# Nanobody variants against an Actinomycetospora DUF2795 domain-containing protein

Target sequence: MEDVKASAFADLLQDVAFPVRRPQIAAAVEGRGVDPLVRRKIEQIPDREYTDVFDIVVALSLTPAHLKGRRPL

Starting nanobody (both chains are numbered sequentially, without an antibody scheme): QVQLQESGGGLVQPGGSLRLSCAASGDVREITNAGWYRQAPGHQRELVAVKILFGFTLYTESVKGRFTISRDNARKMVYLQMNSLKPEDTAVYYCNAHVLLPDDPDAPEYDYWGQGTQVTVSS

This is the structural model for those sequences.
Amino acid sequence: MEDVKASAFADLLQDVAFPVRRPQIAAAVEGRGVDPLVRRKIEQIPDREYTDVFDIVVALSLTPAHLKGRRPL
Amino acid sequence: QVQLQESGGGLVQPGGSLRLSCAASGDVREITNAGWYRQAPGHQRELVAVKILFGFTLYTESVKGRFTISRDNARKMVYLQMNSLKPEDTAVYYCNAHVLLPDDPDAPEYDYWGQGTQVTVSS
């Protein structure tokens, strides 16, 4: 069963031209009602090219959120 | 604090089945991501099956159709049903979880791993 949250997240990125990198993802969700945990993860995913929304979702899922401004060693 | 404990590994013949269980214990506010990885001798640890954000499940290609991950949020359990096992599935299987602890809504996610359970598929 598809999650309504997945559809809502994809809509936030509907105006984004892929491939994108982390700064463009962060900008696309700025000021929107994104879950605080997801917002923190966006700041911490690898800064690489992402090819589509699912690629971003996988990276968000596999990246544990750290405190804002901290990095894993 | 928080501990993950795997169970259900063992020796099985090709074509057989096993069900792995992972129990999370300790002060856990929320398990945000949970799944299974495996490592065979001489290889890097690889993703097997993970419940990811927005209700999706990610499987490595070699296990699709044979393995099923499931989760019981109330009991803080994660399961891996492994069917049609092959010698290539022989590895130590690790439970992994990302966890939010109870003391701060802005606290980081913590990354926990179990000690692993051996699965051996021999002809």
């Amino acid at each position: 069963m598809e999650d309504v949250k997945a559809s809502a997240f994809a809509d936030l990125l509907q105006d984004v031209a892929f491939p994108v990198r982390r700064p463009q993802i962060a900008a696309a969700v700025e000021g929107r009602g994104v879950d605080p945990l997801v917002r923190r993860k966006i700041e911490q995913i690898p800064d690489r090219e992402y090819t589509d929304v699912f690629d971003i979702v996988v990276a968000l899922s596999l990246t544990p959120a750290h405190l804002k401004g901290r990095r894993p060693l | 604090q928080v501990q993950l404990q795997e169970s259900g590994g063992g020796l099985v013949q090709p074509g057989g089945s096993l069900r792995l269980s992972c129990a999370a214990s300790g002060d856990v506010r929320e398990i945000t991501n949970a799944g299974w990885y495996r490592q065979a001798p001489g290889h890097q640890r690889e993703l097997v099956a993970v419940k990811i954000l927005f209700g999706f499940t990610l499987y490595t290609e070699s296990v699709k159709g044979r393995f099923t991950i499931s989760r019981d949020n109330a009991r803080k359990m994660v399961y891996l049903q492994m069917n049609s096992l092959k010698p290539e599935d022989t590895a130590v299987y690790y439970c992994n979880a990302h966890v939010l602890l109870p003391d701060d809504p802005d606290a980081p996610e913590y990354d926990y791993w179990g000690q692993g359970t051996q699965v051996t598929v021999s002809s």

All structures and binding outcomes here are computed from models of the complex, not measured.

## The binder loops at target Ser61 and Leu37

The first variant, N33T, replaces binder Asn33 in CDR1, which hydrogen-bonds to the backbone of target Ser61. Its affinity is estimated to be higher than that of the starting design. Thr33 makes the same bond, so the contacts do not explain the gain. N33T becomes the reference, the design on which further replacements are made and judged.

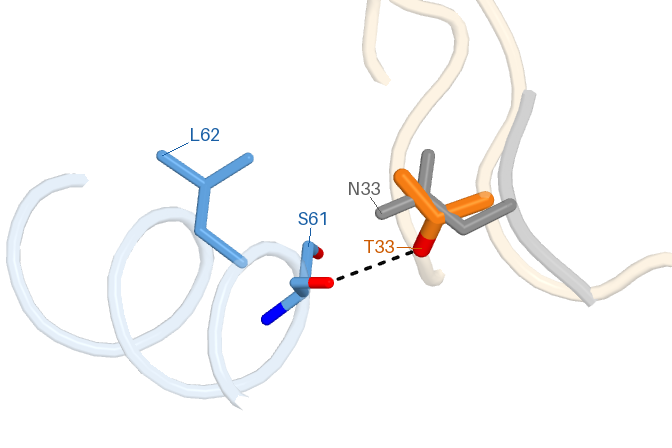
N33T beside target Ser61 and Leu62, with the old side chain gray, the new one orange and target residues blue. Throughout, dashed lines are the polar contacts of just the one model drawn; the description keeps to bonds found in a majority of the models.

L100S alters CDR3, where Leu100 only grazes target Leu37. In the model, it renders the binder less sticky toward the target. Serine also grazes Leu37, but a small polar group may cover this nonpolar side chain less well. Leu100 stays.

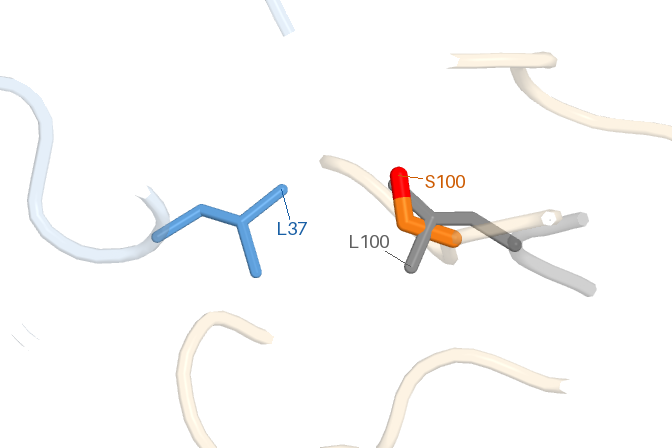
L100S beside target Leu37.

## CDR2 and its neighbouring loops

L53I changes a CDR2 leucine that rests against target Lys41, Leu60 and Ser61 and hydrogen-bonds to Ser61 through its backbone. Predicted affinity after L53I is reduced. Isoleucine keeps the bond and Leu60 and reaches target Val57, but no longer packs against Lys41 or Ser61, while binder Leu47 leaves target Leu62. Branching next to the backbone probably suits this site less well, and Leu53 is retained.

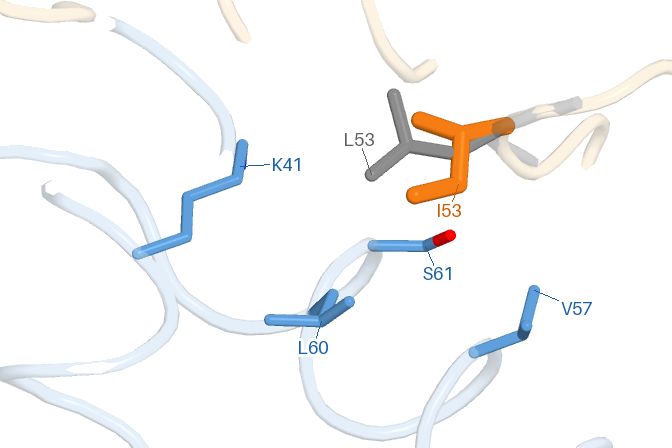
L53I with target Lys41, Val57, Leu60 and Ser61.

I52A shortens a CDR2 side chain lying against target Phe54, Val57, Val58 and Ser61. Binding-wise, the variant is predicted to be about unchanged. Alanine merely brushes Ser61, but binder Phe54 gains a backbone hydrogen bond with target Ala6, which may offset the lost packing. The reference keeps Ile52.

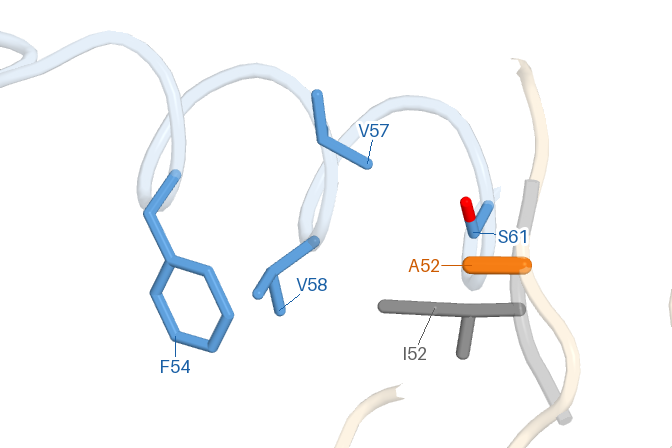
I52A with target Phe54, Val57, Val58 and Ser61.

T33F+A107D replaces Thr33, bonded to the backbone of target Ser61, and CDR3 Ala107, whose backbone bonds to target Arg40. The predicted takeaway is that binding deteriorates. The complex cannot be modelled reliably, so neither the bulky ring nor the added charge can be singled out. Both are dropped.

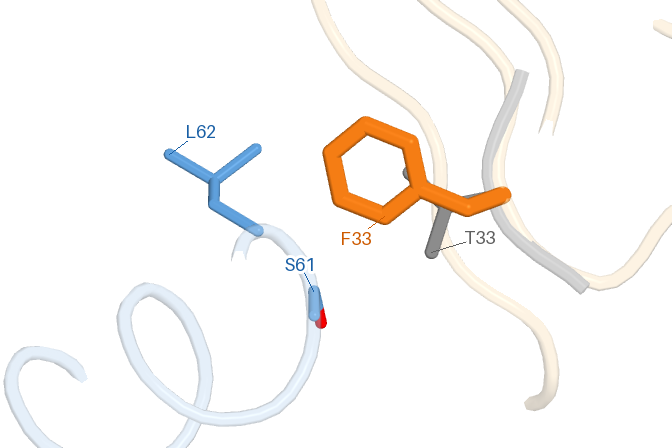
T33F near target Ser61 and Leu62, overlaid on the reference pose.

F54L+D106E alters binder Phe54 in CDR2, nestled among target Lys5, Ala6, Phe9, Val38 and Val57, and CDR3 Asp106, which skims target Arg40 and Leu67. The variant's affinity is estimated to be far lower than that of the reference. No dependable pose emerges. Leucine may underfill the ring's site, but the longer acid could also be responsible, and neither is kept.

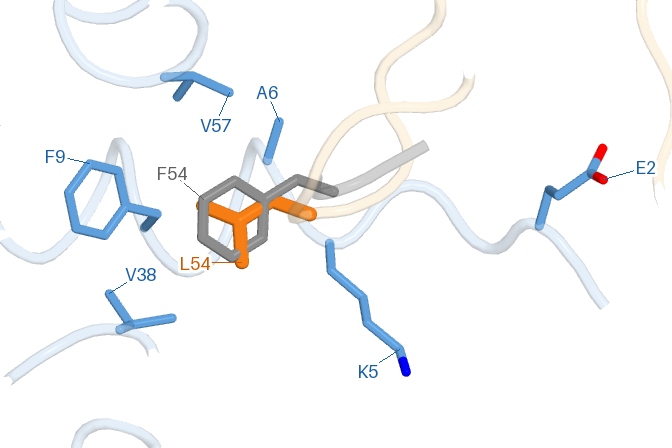
F54L with target Lys5, Ala6, Phe9, Val38 and Val57.

A107P replaces the alanine whose backbone hydrogen-bonds to target Arg40. In the model, it makes the binder stickier. The bond persists, and neighbouring binder Asp106 gains a salt bridge with Arg40. Proline restricts backbone rotation and may hold CDR3 in a shape that favors this pairing. A107P joins N33T in the reference.

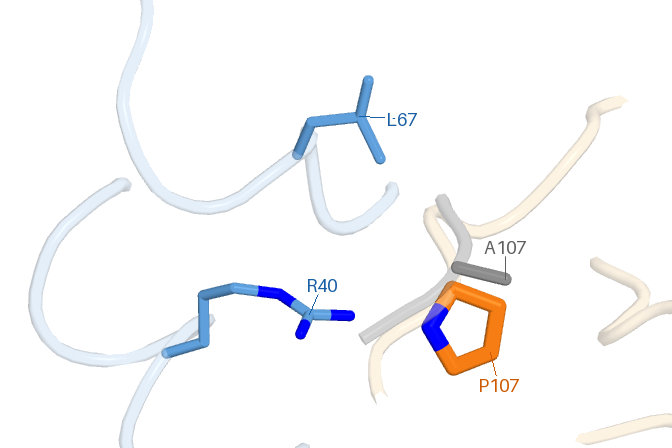
A107P with target Arg40 and Leu67.

F54I removes the binder ring that contacts target Lys5, Ala6, Phe9, Val38 and Val57, at a residue whose backbone now bonds to Ala6. Predicted affinity after F54I is essentially unchanged. Ile54 has no persistent target contact, and the pose shifts: binder Thr32 meets target Leu37, and binder Tyr37 engages target Ser61 and Leu62. Meanwhile, binder Thr33 loses its hydrogen bond and Ile52 loses some packing. The new arrangement appears to compensate, so this does not show that isoleucine fills the ring's site. Phe54 stays.

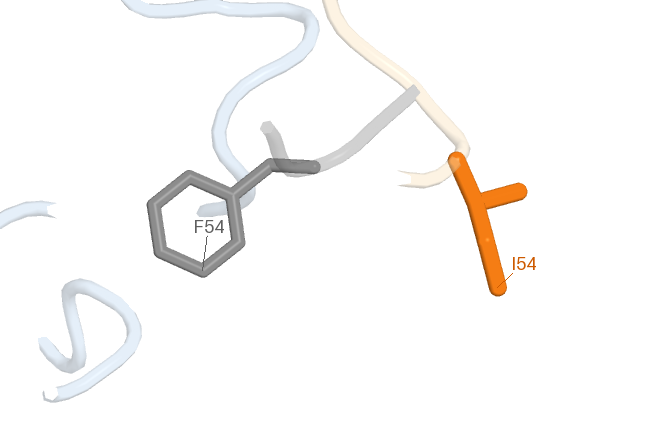
F54I with the earlier binder overlaid on the new pose and no target residue close enough to draw.

T32Y+G55E changes CDR1 Thr32, in light contact with target Leu37, and CDR2 Gly55, which has no lasting target contact. Binding-wise, the variant is expected to be severely impaired. Its placement on the target is uncertain. Tyrosine may crowd the interface, or CDR2 may need glycine's backbone freedom. The pair is discarded.

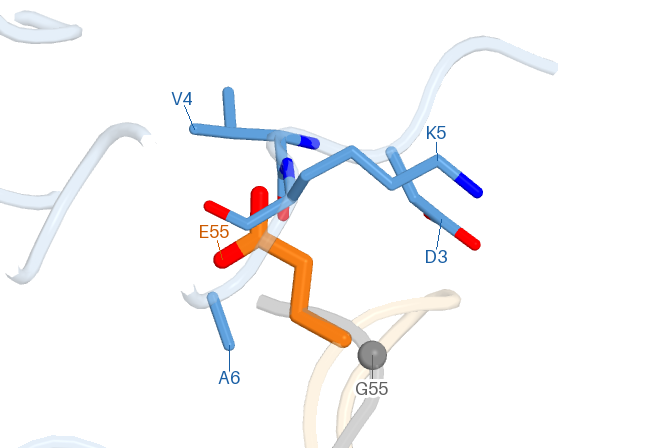
G55E near target Asp3, Val4, Lys5 and Ala6, overlaid on the reference pose.

F54S puts a small polar residue in place of the binder ring that sits between target Phe9, Val38, Val57 and their neighbours. The takeaway from the model is that binding deteriorates sharply. No credible pose is found. Serine probably neither covers this nonpolar patch nor supports the alternative arrangement seen with isoleucine, and Phe54 is retained.

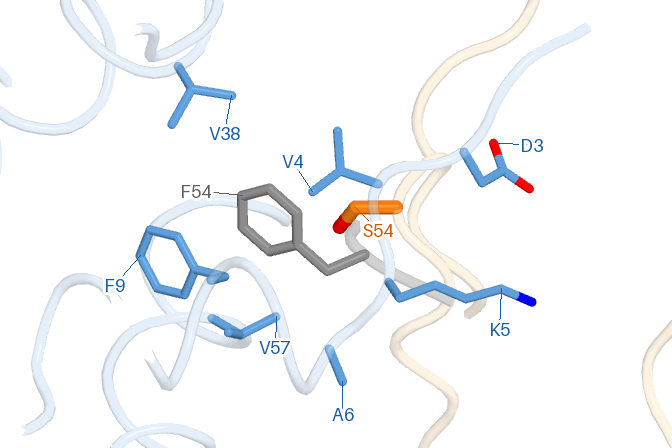
F54S near target Lys5, Ala6, Phe9, Val38 and Val57, overlaid on the reference pose.

L53F+E109G replaces Leu53, against target Lys41, Leu60 and Ser61, and CDR3 Glu109. The glutamate forms a salt bridge with target Lys41, contacts Leu37, Pro64 and Ala65, and bonds to the Ala65 backbone through both side chain and backbone. The variant's affinity is estimated to be far below that of the reference. Without a trustworthy pose, crowding by the ring cannot be separated from loss of the glutamate. Neither replacement is adopted.

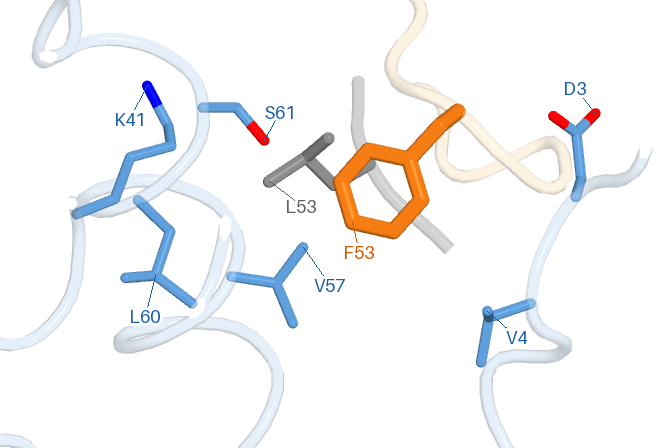
L53F near target Lys41, Val57, Leu60 and Ser61, overlaid on the reference pose.

## CDR3 at target Lys41 and Ala65

E109M exchanges the glutamate that links target Lys41 and Ala65 for an uncharged side chain of similar length. In the model, it leaves the binder much less sticky. The pose is unresolved. Methionine cannot form the salt bridge and hydrogen-bonds poorly, which suggests that length alone is insufficient. Glu109 stays.

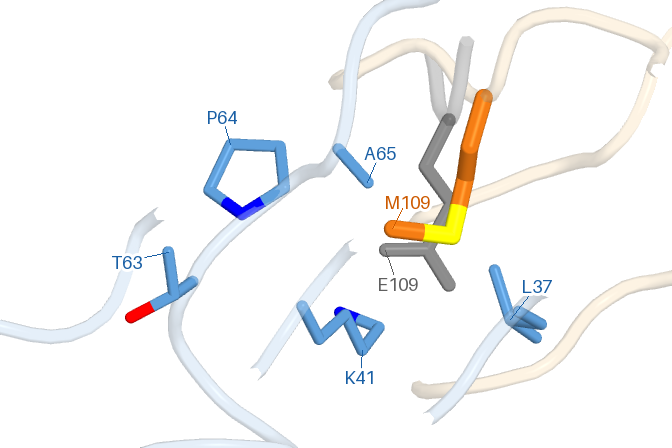
E109M with target Leu37, Lys41, Pro64 and Ala65.

E109Q swaps the same carboxylate, paired with target Lys41, for an amide. Predicted affinity after E109Q is greatly reduced. Glutamine keeps the bonds to Ala65, but the salt bridge becomes a neutral hydrogen bond. Its contact with target Pro64 disappears and CDR2 loses some packing, although binder Tyr110 and Asp111 gain contacts. Because the shape hardly changes, the missing charge is the likely cause. The reference keeps glutamate.

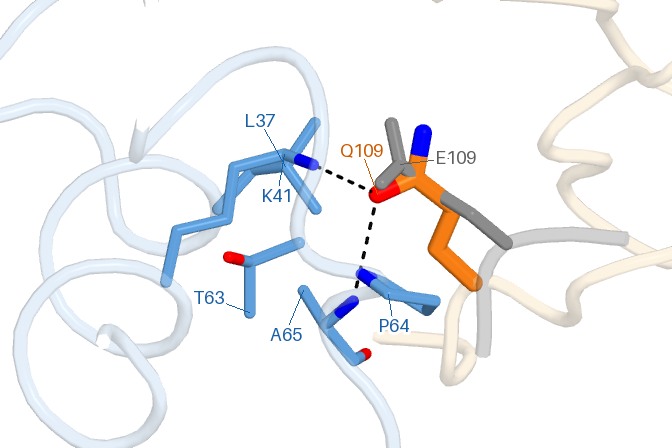
E109Q with target Leu37, Lys41, Pro64 and Ala65.

## The target helix around Val58 and the adjoining loop

L53V shortens the binder leucine that touches target Lys41, Leu60 and Ser61. Binding-wise, the variant is predicted to be strongly impaired. Valine retains only the backbone bond to Ser61, and binder Ile52 and Phe54 also lose packing, despite new contacts elsewhere. Valine branches early like isoleucine and is shorter still, which may explain the larger loss. Leu53 remains.

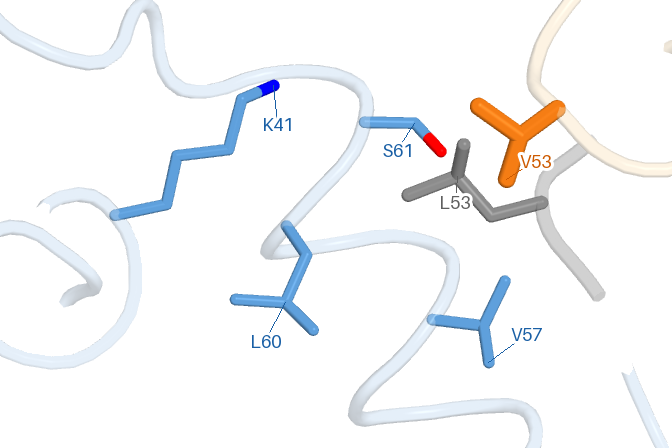
L53V with target Lys41, Val57, Leu60 and Ser61.

T33V+I52L alters Thr33, which touches target Ser61 and bonds to its backbone, and Ile52, which lies on target Phe54, Val57, Val58 and Ser61. The predicted takeaway is that binding improves greatly. Val33 still touches Ser61 without the bond, and Leu52 keeps the same partners. Elsewhere, binder Val50, Glu109 and Asp111 gain packing against target Leu62, Lys41 and Pro64, respectively. The pair may seat the binder more snugly, though neither replacement can be credited alone. Both enter the reference, alongside A107P.

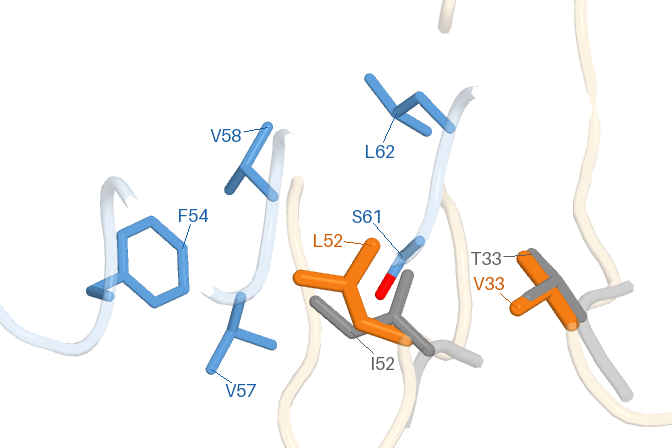
T33V+I52L with target Phe54, Val57, Val58, Ser61 and Leu62.

L58I changes the CDR2 leucine resting on target Phe54 and Val58. The variant's affinity is estimated to be much lower than that of the reference. Isoleucine keeps Phe54 but loses Val58, and binder Leu47 and Val50 leave target Leu62. Binder Glu109 also packs less against target Lys41, while Tyr110 gains contacts farther along the target. The altered branching seems to unsettle the wider interface, so Leu58 is kept.

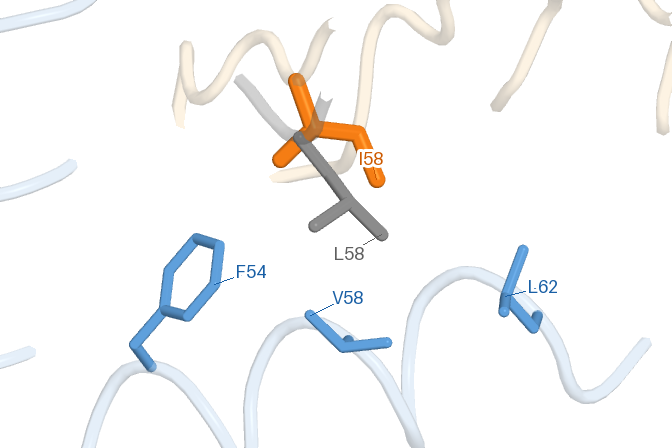
L58I with target Phe54, Val58 and Leu62.

E109G, now alone, removes the side chain that engages target Leu37, Lys41, Pro64 and Ala65. In the model, it renders the binder far less sticky. Glycine only grazes target Ala65 and His66, and the salt bridge and hydrogen bonds are gone. Binder His98, Leu100 and Pro108 lose contacts too, suggesting that the glutamate anchors the whole loop. Glu109 is retained.

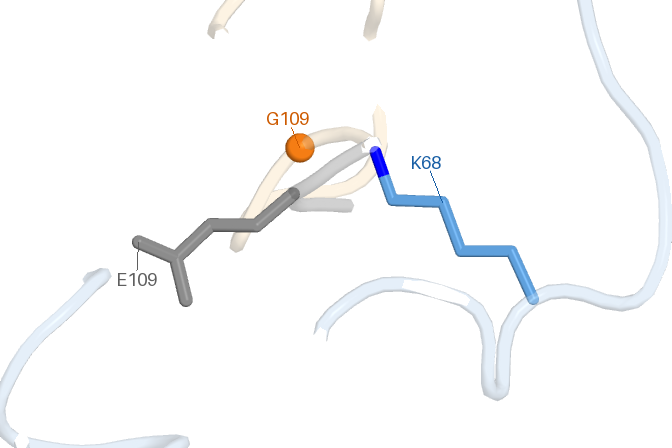
E109G near target Lys68, with the earlier binder overlaid on the new pose.

L53T+P108S replaces Leu53, against target Lys41, Leu60 and Ser61, and CDR3 Pro108, against target His66 and Leu67. Predicted affinity after the pair is much reduced. Thr53 keeps only the backbone bond to Ser61, while Ser108 trades its packing for a hydrogen bond to the Leu67 backbone. The loss at position 53 resembles that with valine, but the proline's share is unknown. Neither is carried forward.

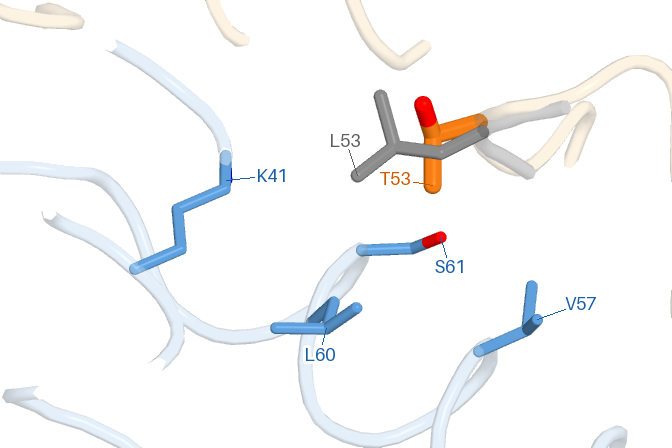
L53T with target Lys41, Val57, Leu60 and Ser61.

L52K+L100Q changes Leu52, on target Phe54, Val57, Val58 and Ser61, and Leu100, on target Leu37. Binding-wise, the variant is expected to be severely impaired. The model settles on no reliable pose. Burying a lysine on this nonpolar face is probably costly, and glutamine may repeat the weakness of serine at position 100. Both leucines stay.

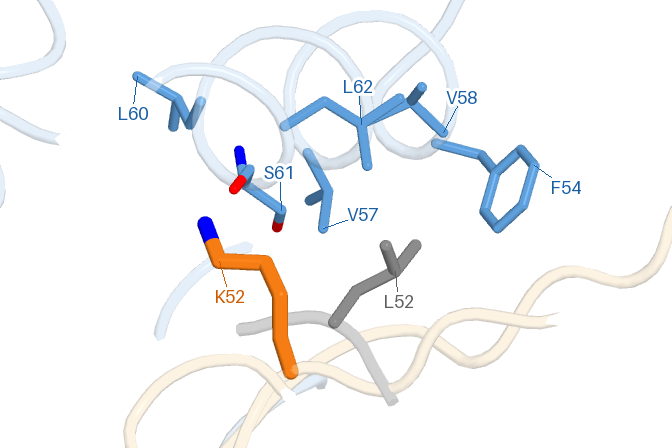
L52K near target Phe54, Val57, Val58 and Ser61, overlaid on the reference pose.

## The interface as a whole

The best design carries N33V+I52L+A107P relative to the start. It has a confidently modelled interface and is predicted to bind far better than the starting nanobody.

Final sequence: QVQLQESGGGLVQPGGSLRLSCAASGDVREITVAGWYRQAPGHQRELVAVKLLFGFTLYTESVKGRFTISRDNARKMVYLQMNSLKPEDTAVYYCNAHVLLPDDPDPPEYDYWGQGTQVTVSS

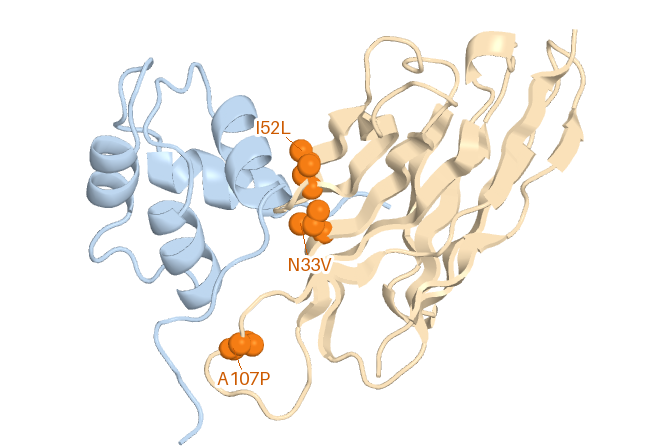
The final complex, with the target pale blue, the binder pale orange and side chains that differ from the start as orange spheres.

The predictions favor a nonpolar CDR2 against the target's helices. Binder positions 53 and 58 suit leucine, and the β-branched replacements tried there fare worse. Binder Phe54 covers the patch around target Phe9, Val38 and Val57, where serine does poorly and isoleucine breaks even only with a shifted pose. Position 52 tolerates alanine, but the strongest prediction pairs Leu52 with a compact Val33 beside target Ser61.

In CDR3, the models favor a negatively charged Glu109 that reaches both target Lys41 and the Ala65 backbone. They also favor Pro107, with Asp106 paired to target Arg40, and a nonpolar Leu100 over target Leu37. The clearest changes to avoid are neutralizing Glu109, reshaping Leu53 or Leu58, and placing serine at binder position 54 or 100. Aromatic residues at binder positions 32, 33 and 53 and lysine at 52 are also suspect, though each is tested only alongside another replacement.